Student: The target is a response regulator transcription factor from Pseudomonas, possibly just one domain of it: MPIPTPLIAVVDDDDALLASIDSLLRSVGYEAQLFACAEDFLASENVDRTDCLMTDIHMMPGISGLELQNELANRGYKFPVIFMTAHAEVSVRNQAIDRGAIGFLVKPFNGQAILDCVEDALTRSNKNTGGNA

The starting antibody Fv is: VH: EVQLVESGGGLVQPGGSLRLSCAASGYSIIKAPIHWVRQAPGKGLEWVGMILAGGSIKRFNPNFKDRFTISADTSKNTAYLQMNSLRAEDTAVYYCATRAPKEIGLAYWGQGTLVTVSS VL: DIQMTQSPSSLSASVGDRVTITCKSSQSITGPKSKRNALAWYQQKPGKAPKLLIYWANKLASGVPSRFSGSGSGTDFTLTISSLQPEDFATYYCQQLYSDSWTFGQGTKVEIK

Computed backbone of the complex, before any changes:
């Protein structure tokens, strides 16, 4: 059985950032699916296939990244969530940790920081599923 | 084809309560929110609130937050608007509505259900 | 919260006329990063539910005739009907979808002479 390409969902209302992250993730062998808002991600056919979610916290208009994480948890999804934000405030970081976030990226960030965070998230997720023998 | 059907409207006395239902078909209410919009006779449209079923995402017009609640039953693909402490000014046609994919407006509407609050 | 003010409240026009309706928001409804305008326009005929015409301020909803168009950004928005038809007799509403509490304009009634 071929090993599936990891699918990274990226949710941000900044189209230029989405395009940059898409290009970067594909360059190292990940598949990316891009969404301009949380609502479009939740409506997509790809939620069940998602291996890692990268999401902005503050998106206008619409649902915040924190609300998105909470809704995914309520639906029983376990894939890691990485937040992207322009603000590294302690209260926002604490809320994300309380909800089980794996990573937290402060904008502007470089490509290596993104790749490291995604790789760490996927590695942690694989260890958590290692009981399938 | 997405369809929304409101029910539960009727005549109620001031101070009373009423629950409206919005039965959805053609899509799952976990995939797109249900919005409630009302229109008093001869007046404009007023947004009441929304729910995205899964349970954690709700929004309310602040004018209603203490009197109205929104809930959903995903097994019935139905949203509910519970209205309490009704006043004469709550007399209106109540619509439910939802968006189409990638559109931010309300593309699908029910036909509405009339609520009359009168002594 | 964000107030939406339409002008005019009503108008009369003849078939074939160009009709322009304006909508002003009390604060910007343009996404600071996306530059998208969180504004929709609706048409409503008596006894019927509203019909979505325009979303993102300038995108035609499915099945809407091309004589309808939207424009504007920030706080100032316009709906234009390029050549008014008899079936365009209706009330038109704008709506902001930017904030957590959505609001409609008060409506503009368009009557055909």
């Amino acid at each position: 059985m071929p090993i599936p390409t990891p699918l990274i969902a990226v949710v941000d209302d900044d189209d230029a950032l989405l395009a940059s992250i898409d290009s970067l993730l594909r360059s190292v062998g990940y598949e990316a699916q891009l969404f301009a808002c949380a609502e479009d991600f939740l409506a997509s056919e790809n939620v069940d296939r998602t291996d890692c979610l990268m999401t902005d916290i503050h998106m206008m208009p619409g649902i915040s990244g924190l609300e998105l994480q909470n809704e995914l948890a309520n639906r029983g999804y376990k894939f890691p969530v990485i937040f992207m934000t322009a603000h590294a405030e302690v209260s926002v970081r604490n809320q994300a940790i309380d909800r089980g976030a794996i990573g937290f990226l402060v904008k502007p960030f470089n490509g290596q920081a993104i790749l490291d965070c995604v790789e760490d998230a996927l590695t942690r997720s694989n260890k958590n599923t290692g009981g399938n023998a | 084809e997405v369809q929304l059907v409101e029910s539960g409207g009727g005549l109620v006395q001031p101070g009373g309560s009423l629950r409206l239902s919005c039965a959805a078909s053609g899509y799952s209410i976990i995939k797109a929110p249900i919005h409630w919009v009302r229109q008093a006779p001869g007046k404009g449209l007023e947004w009441v609130g929304m729910i995205l079923a899964g349970g954690s995402i709700k929004r309310f017009n602040p004018n209603f937050k203490d009197r109205f609640t929104i809930s959903a039953d995903t097994s019935k693909n139905t949203a509910y608007l519970q209205m309490n402490s009704l006043r004469a000014e709550d007399t209106a046609v109540y619509y439910c509505a939802t968006r189409a994919p990638k559109e931010i407006g309300l593309a699908y509407w029910g036909q509405g259900t009339l609520v009359t609050v009168s002594s | 919260d964000i107030q939406m003010t339409q002008s005019p409240s009503s108008l009369s026009a003849s078939v074939g006329d160009r009709v322009t309706i304006t909508c002003k928001s009390s604060q910007s409804i343009t996404g600071p990063k996306s530059k998208r305008n969180a504004l929709a326009w609706y048409q409503q005929k008596p006894g019927k539910a509203p019909k979505l015409l325009i979303y993102w301020a300038n995108k035609l909803a499915s099945g809407v005739p091309s004589r309808f168009s939207g424009s504007g950004s920030g706080t100032d928005f316009t709906l234009t009907i390029s050549s008014l038809q008899p079936e365009d007799f209706a009330t038109y509403y704008c709506q902001q979808l930017y904030s957590d509490s959505w609001t409609f304009g008060q409506g503009t009634k368009v009557e055909i002479k």

Tutor: All structures and outcomes here are computed rather than measured, with each change judged from a predicted model of the interface.

Student: Numbering sequentially along each chain, what happens with VH Gly55 to Asp? This CDR-H2 glycine only grazes the target's Glu71.

Tutor: The design is predicted to bind far worse, and no reliable pose emerges. Aspartate may be repelled by Glu71, or the loop may need glycine's flexibility. The starting design remains the baseline.

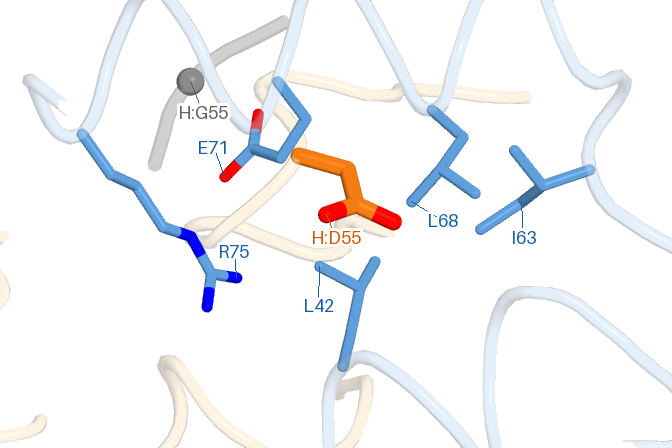
VH Gly55 to Asp, overlaid on the earlier pose near Glu71 and Arg75, with the old residue gray, the new orange and the target blue. Throughout, dashed lines are the polar contacts of just the one model drawn; the text follows the consensus of the predictions, so the two can differ.

Student: What about VH Leu52 to Phe with VL Leu97 to Val? Leu52 brushes the target's Leu42, Ile63, Glu71 and Arg75, while Leu97, in CDR-L3, brushes its Pro61.

Tutor: The calculation strongly disfavors the pair and cannot place the antibody convincingly. The ring might crowd the site, but either change could be responsible.

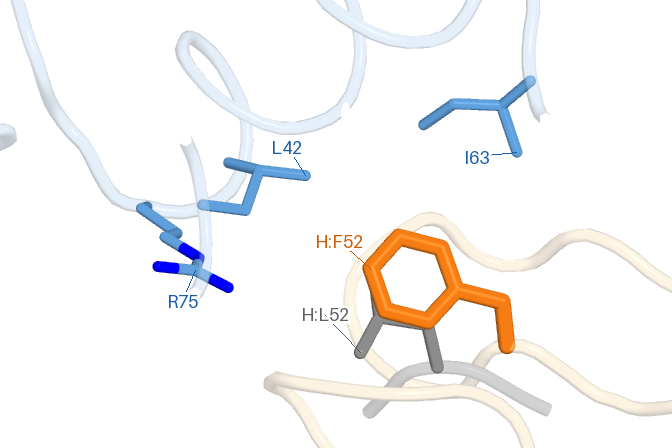
VH Leu52 to Phe, with target Leu42, Ile63 and Arg75.

Student: VH Lys31, in CDR-H1, forms a salt bridge with target Glu45. Suppose we change Lys31 to Asn.

Tutor: That is expected to reduce affinity. Asparagine rests against the target's Ala43 and hydrogen-bonds to its Arg75, but the salt bridge goes, as do backbone hydrogen bonds from VH Ala53 and Ser56. The new contacts apparently cannot make up for this.

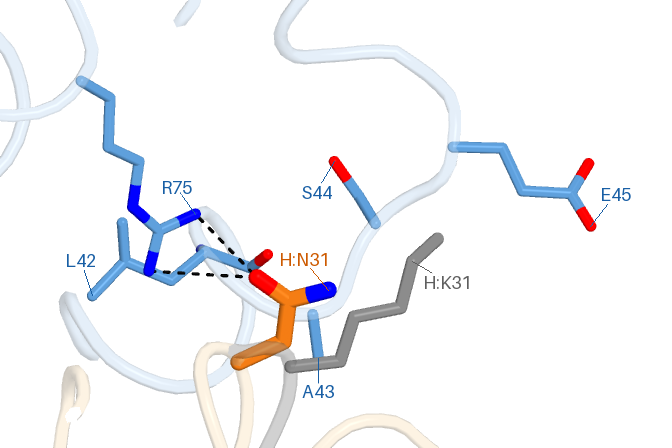
VH Lys31 to Asn, with target Ala43, Glu45 and Arg75.

Student: And VH Ser56 to Lys with VL Arg36 to Ile? The serine hydrogen-bonds to target Glu71, and the arginine pairs with target Asp15.

Tutor: Predicted binding is much worse, with no dependable pose. Two polar contacts are disturbed at once, so neither change can be singled out.

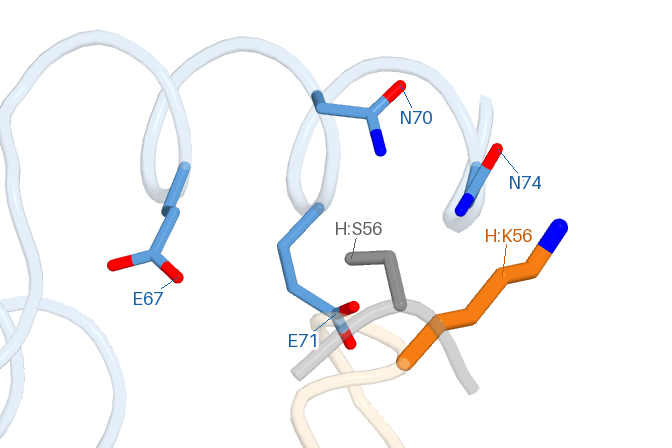
VH Ser56 to Lys, overlaid on the earlier pose beside target Asn70, Glu71 and Asn74.

Student: How about VH Arg59 to Tyr with VL Lys33 to Asn? Arg59 pairs with target Glu67. Lys33 bridges to the target's Asp12, Asp13 and Asp56 and lies against Asp14, though near the like charge of Lys107.

Tutor: A large drop in affinity is expected, and the pose is uncertain. Removing two positive charges from acidic surroundings is a plausible cause, though their shares are unknown.

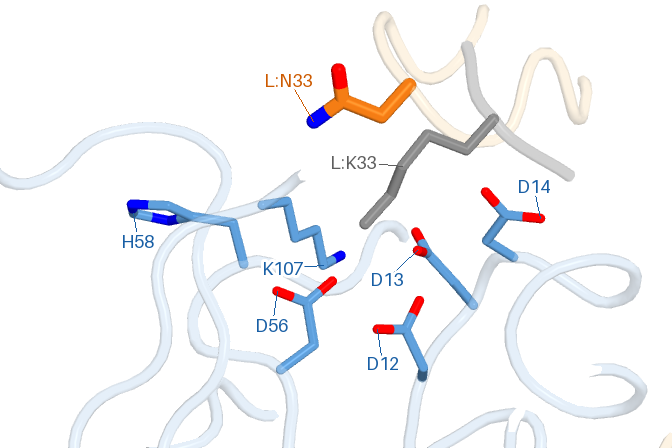
VL Lys33 to Asn, with target Asp12, Asp13, Asp56 and Lys107.

Student: VH Lys102, in CDR-H3, hardly reaches target Asp40. What does Lys102 to Gly do?

Tutor: Predicted binding is about the same, so we keep the baseline. Glycine makes a backbone hydrogen bond to Asp40, and the lysine side chain seems dispensable.

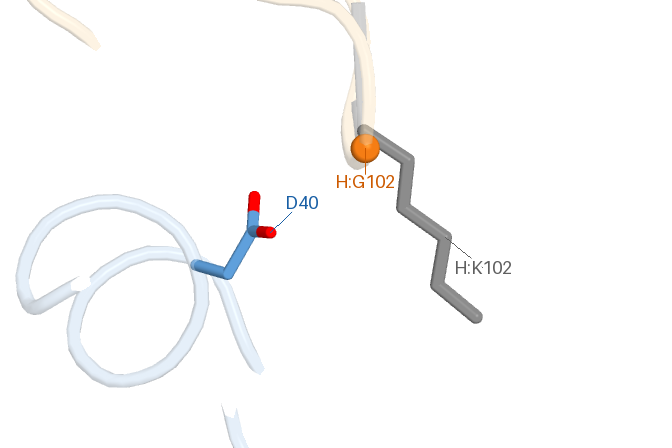
VH Lys102 to Gly, with target Asp40.

Student: Back at the salt bridge with target Glu45, what about VH Lys31 to Val?

Tutor: It is heavily disfavored by the calculation, leaving no trustworthy pose. Valine is short and nonpolar, so it can offer neither lysine's charge nor the hydrogen bond that asparagine makes.

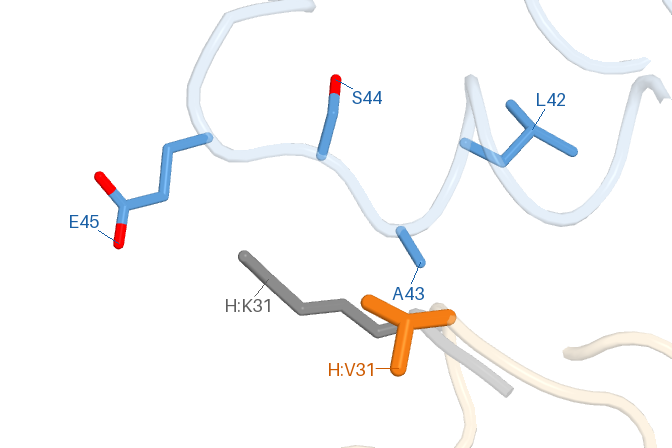
VH Lys31 to Val, with target Ala43, Ser44 and Glu45.

Student: What if VL Leu97, with its faint contact to target Pro61, goes to Met?

Tutor: Expected affinity is essentially unchanged, and the leucine stays. Methionine is just as peripheral, probably making this an even swap, although VH Ile57 gains contact with target Glu67.

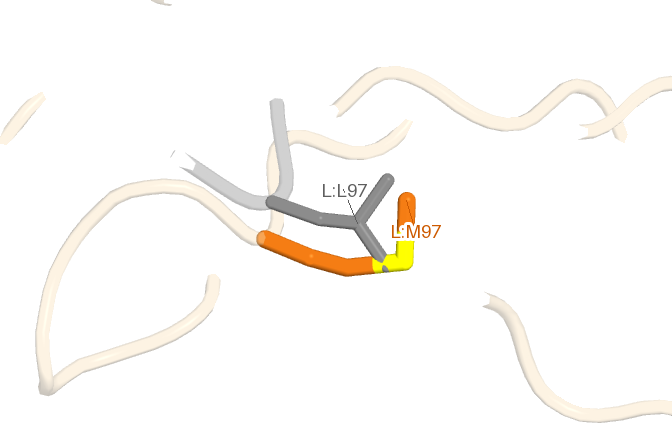
VL Leu97 to Met, with no target residue close enough to draw.

Student: VL Ser34, in CDR-L1, sits against target Asp13. How does Ser34 to Trp fare?

Tutor: It is predicted to bind far worse, with no credible placement. The bulky indole probably cannot fit beside this acidic loop.

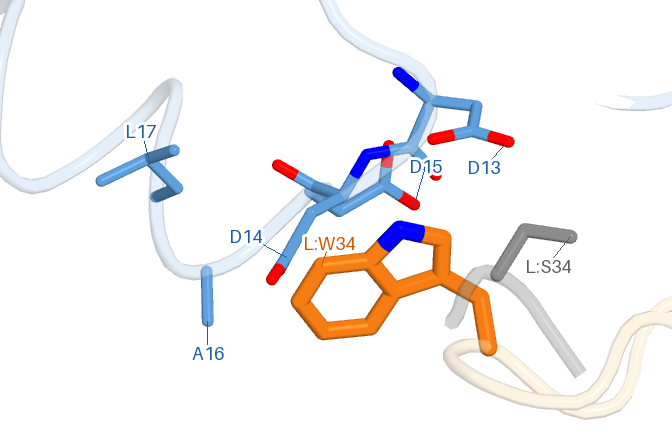
VL Ser34 to Trp, overlaid on the earlier pose near target Asp13, Asp14 and Asp15.

Student: VL Tyr98, in CDR-L3, lies against target Met60. What about Tyr98 to Trp?

Tutor: This change is expected to enhance affinity and joins the baseline. Tryptophan touches both Met60 and Pro61, so its broader ring likely covers more of that nonpolar patch.

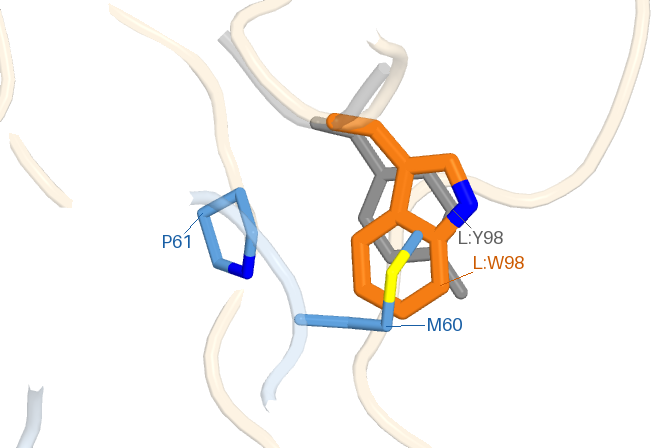
VL Tyr98 to Trp, with target Met60 and Pro61.

Student: Next door, Leu97 only skims target Pro61. And VL Leu97 to Ala?

Tutor: The calculation favors it, so Ala97 is carried forward with Trp98. Alanine also only skims Pro61, and the contacts do not explain the gain.

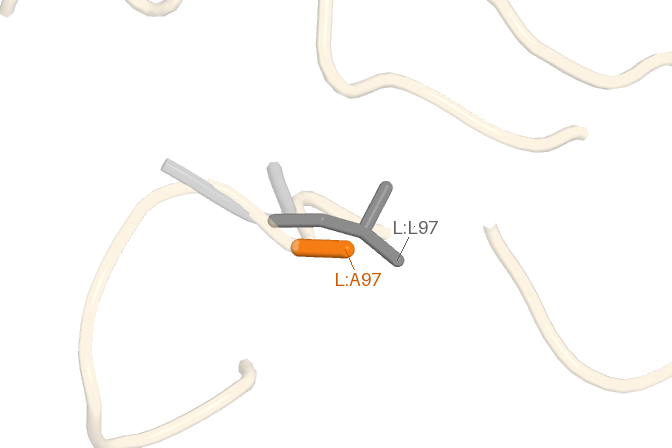
VL Leu97 to Ala, with no target residue near enough to show.

Student: From that light contact with Pro61, what does VL Ala97 to Tyr do?

Tutor: The design is predicted to bind worse, so alanine stays. Tyrosine does press against Pro61, but backbone hydrogen bonds from VH Ala53 to target Arg75 and VH Lys102 to target Asp40 disappear. The ring may nudge the antibody out of position.

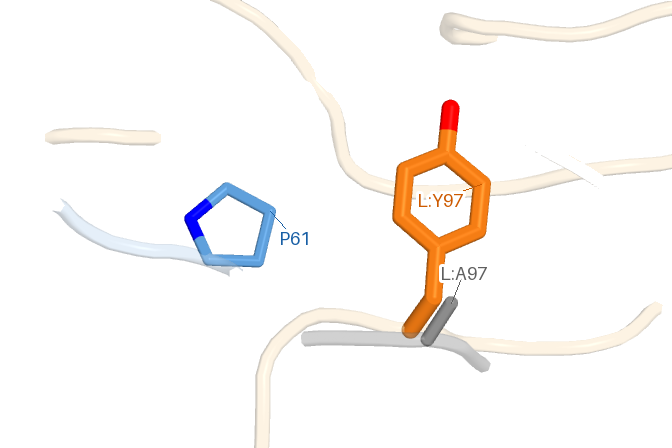
VL Ala97 to Tyr, with target Pro61.

Student: VH Ile57, in CDR-H2, contacts the target's Ile63 and Glu71. What about Ile57 to Val?

Tutor: The calculation shows no clear preference, and the baseline stands. Valine contacts Glu67 instead, while VH Leu52 settles against Ile63 and Glu71. VH Gly54 gains a backbone hydrogen bond to Glu71 as Ala53 loses its bond to Arg75, so the trades seem to cancel.

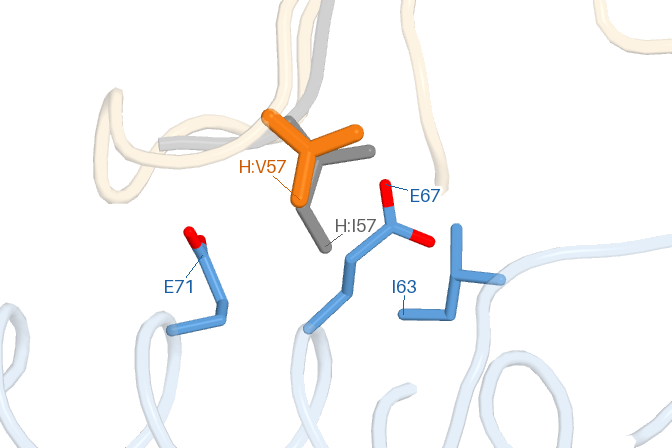
VH Ile57 to Val, with target Ile63, Glu67 and Glu71.

Student: In this baseline, VL Ser34 just grazes target Asp13. How about Ser34 to Asn?

Tutor: It is predicted to bind about equally well and is not kept. Asparagine hydrogen-bonds to the backbone of Asp13, suggesting room for a modest polar side chain, with no evident reward.

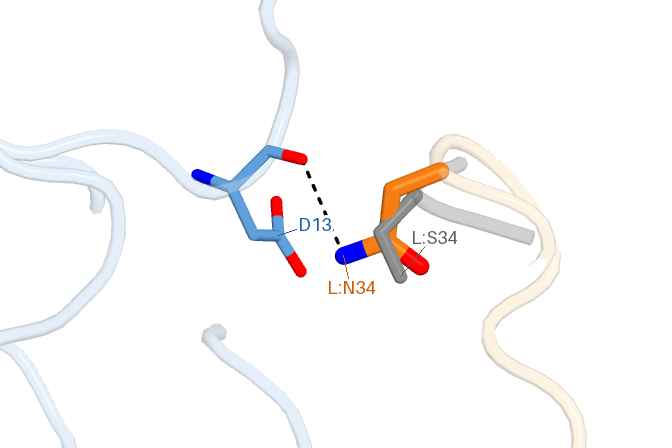
VL Ser34 to Asn, with target Asp13.

Student: Consider VH Lys31 to Arg with VL Ala38 to Ile. Lys31 now touches target Ala43 as well as pairing with Glu45, and Ala38 rests on target Pro61.

Tutor: Together they are expected to reduce affinity sharply. Arginine keeps the Ala43 contact and hydrogen-bonds to the backbone of target Ser44, but misses Glu45. Isoleucine still touches Pro61, while VL Trp56 loses it, perhaps through crowding. Either loss could matter.

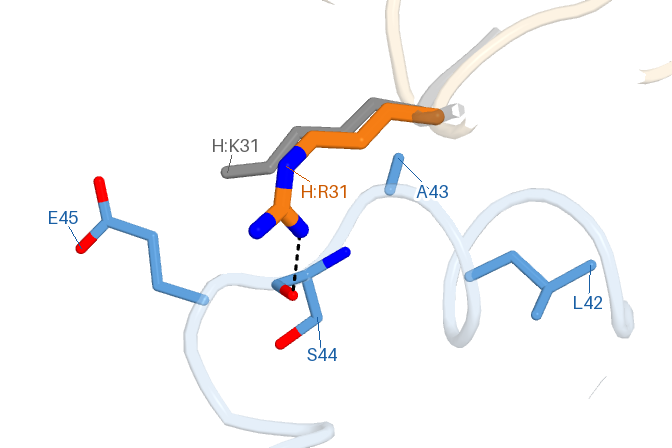
VH Lys31 to Arg, with target Ala43, Ser44 and Glu45.

Student: What about VH Ile30 to Leu with VH Ile57 to Val? The backbone of Ile30 hydrogen-bonds to target Arg75, and Ile57 touches Ile63 and Glu71.

Tutor: This design is predicted to bind better and becomes the baseline. Leucine keeps the hydrogen bond and also nestles against Arg75, while CDR-H2 rearranges its contacts as it does with Val57 alone. Since Val57 alone is neutral, Leu30 probably supplies the gain, by itself or in partnership with the valine.

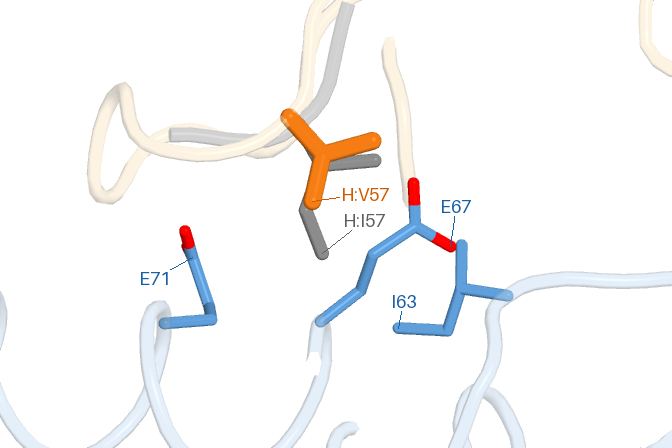
VH Ile57 to Val, with target Ile63, Glu67 and Glu71.

Student: Which design is best overall?

Tutor: That one, combining VH Leu30 and Val57 with VL Ala97 and Trp98. It has a confidently modelled interface and is predicted to bind far better than the start: VH: EVQLVESGGGLVQPGGSLRLSCAASGYSILKAPIHWVRQAPGKGLEWVGMILAGGSVKRFNPNFKDRFTISADTSKNTAYLQMNSLRAEDTAVYYCATRAPKEIGLAYWGQGTLVTVSS VL: DIQMTQSPSSLSASVGDRVTITCKSSQSITGPKSKRNALAWYQQKPGKAPKLLIYWANKLASGVPSRFSGSGSGTDFTLTISSLQPEDFATYYCQQAWSDSWTFGQGTKVEIK

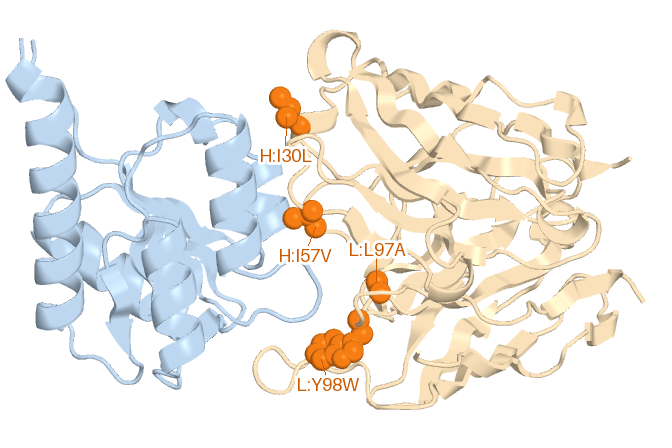
The final complex, with the target pale blue, the binder pale orange and the changed side chains as orange spheres.

Student: So what does this target want from a binder?

Tutor: The predictions favor positive side chains facing its acidic surface: VH Lys31 at Glu45, Arg59 at Glu67 and Arg99 at Asp40. Lys31 has the most direct support, while Arg99 is untested. VL Lys33 still touches Asp14, but its salt bridges are absent from the final model.

They also favor nonpolar cover for the target's Met60 and Pro61, with VL Trp98 on both and VL Ala38, VL Trp56 and VH Ile104 on Pro61. Around the target's Ile63, Glu71 and Arg75, they favor aliphatic side chains at VH 30, 52 and 57, with hydrogen bonds from VH Gly54 and Ser56.

VL 97 does best as alanine, and VL 34 tolerates small polar residues. Avoid large aromatics at those two positions, an acid at VH 55, and giving up the salt bridge from VH Lys31.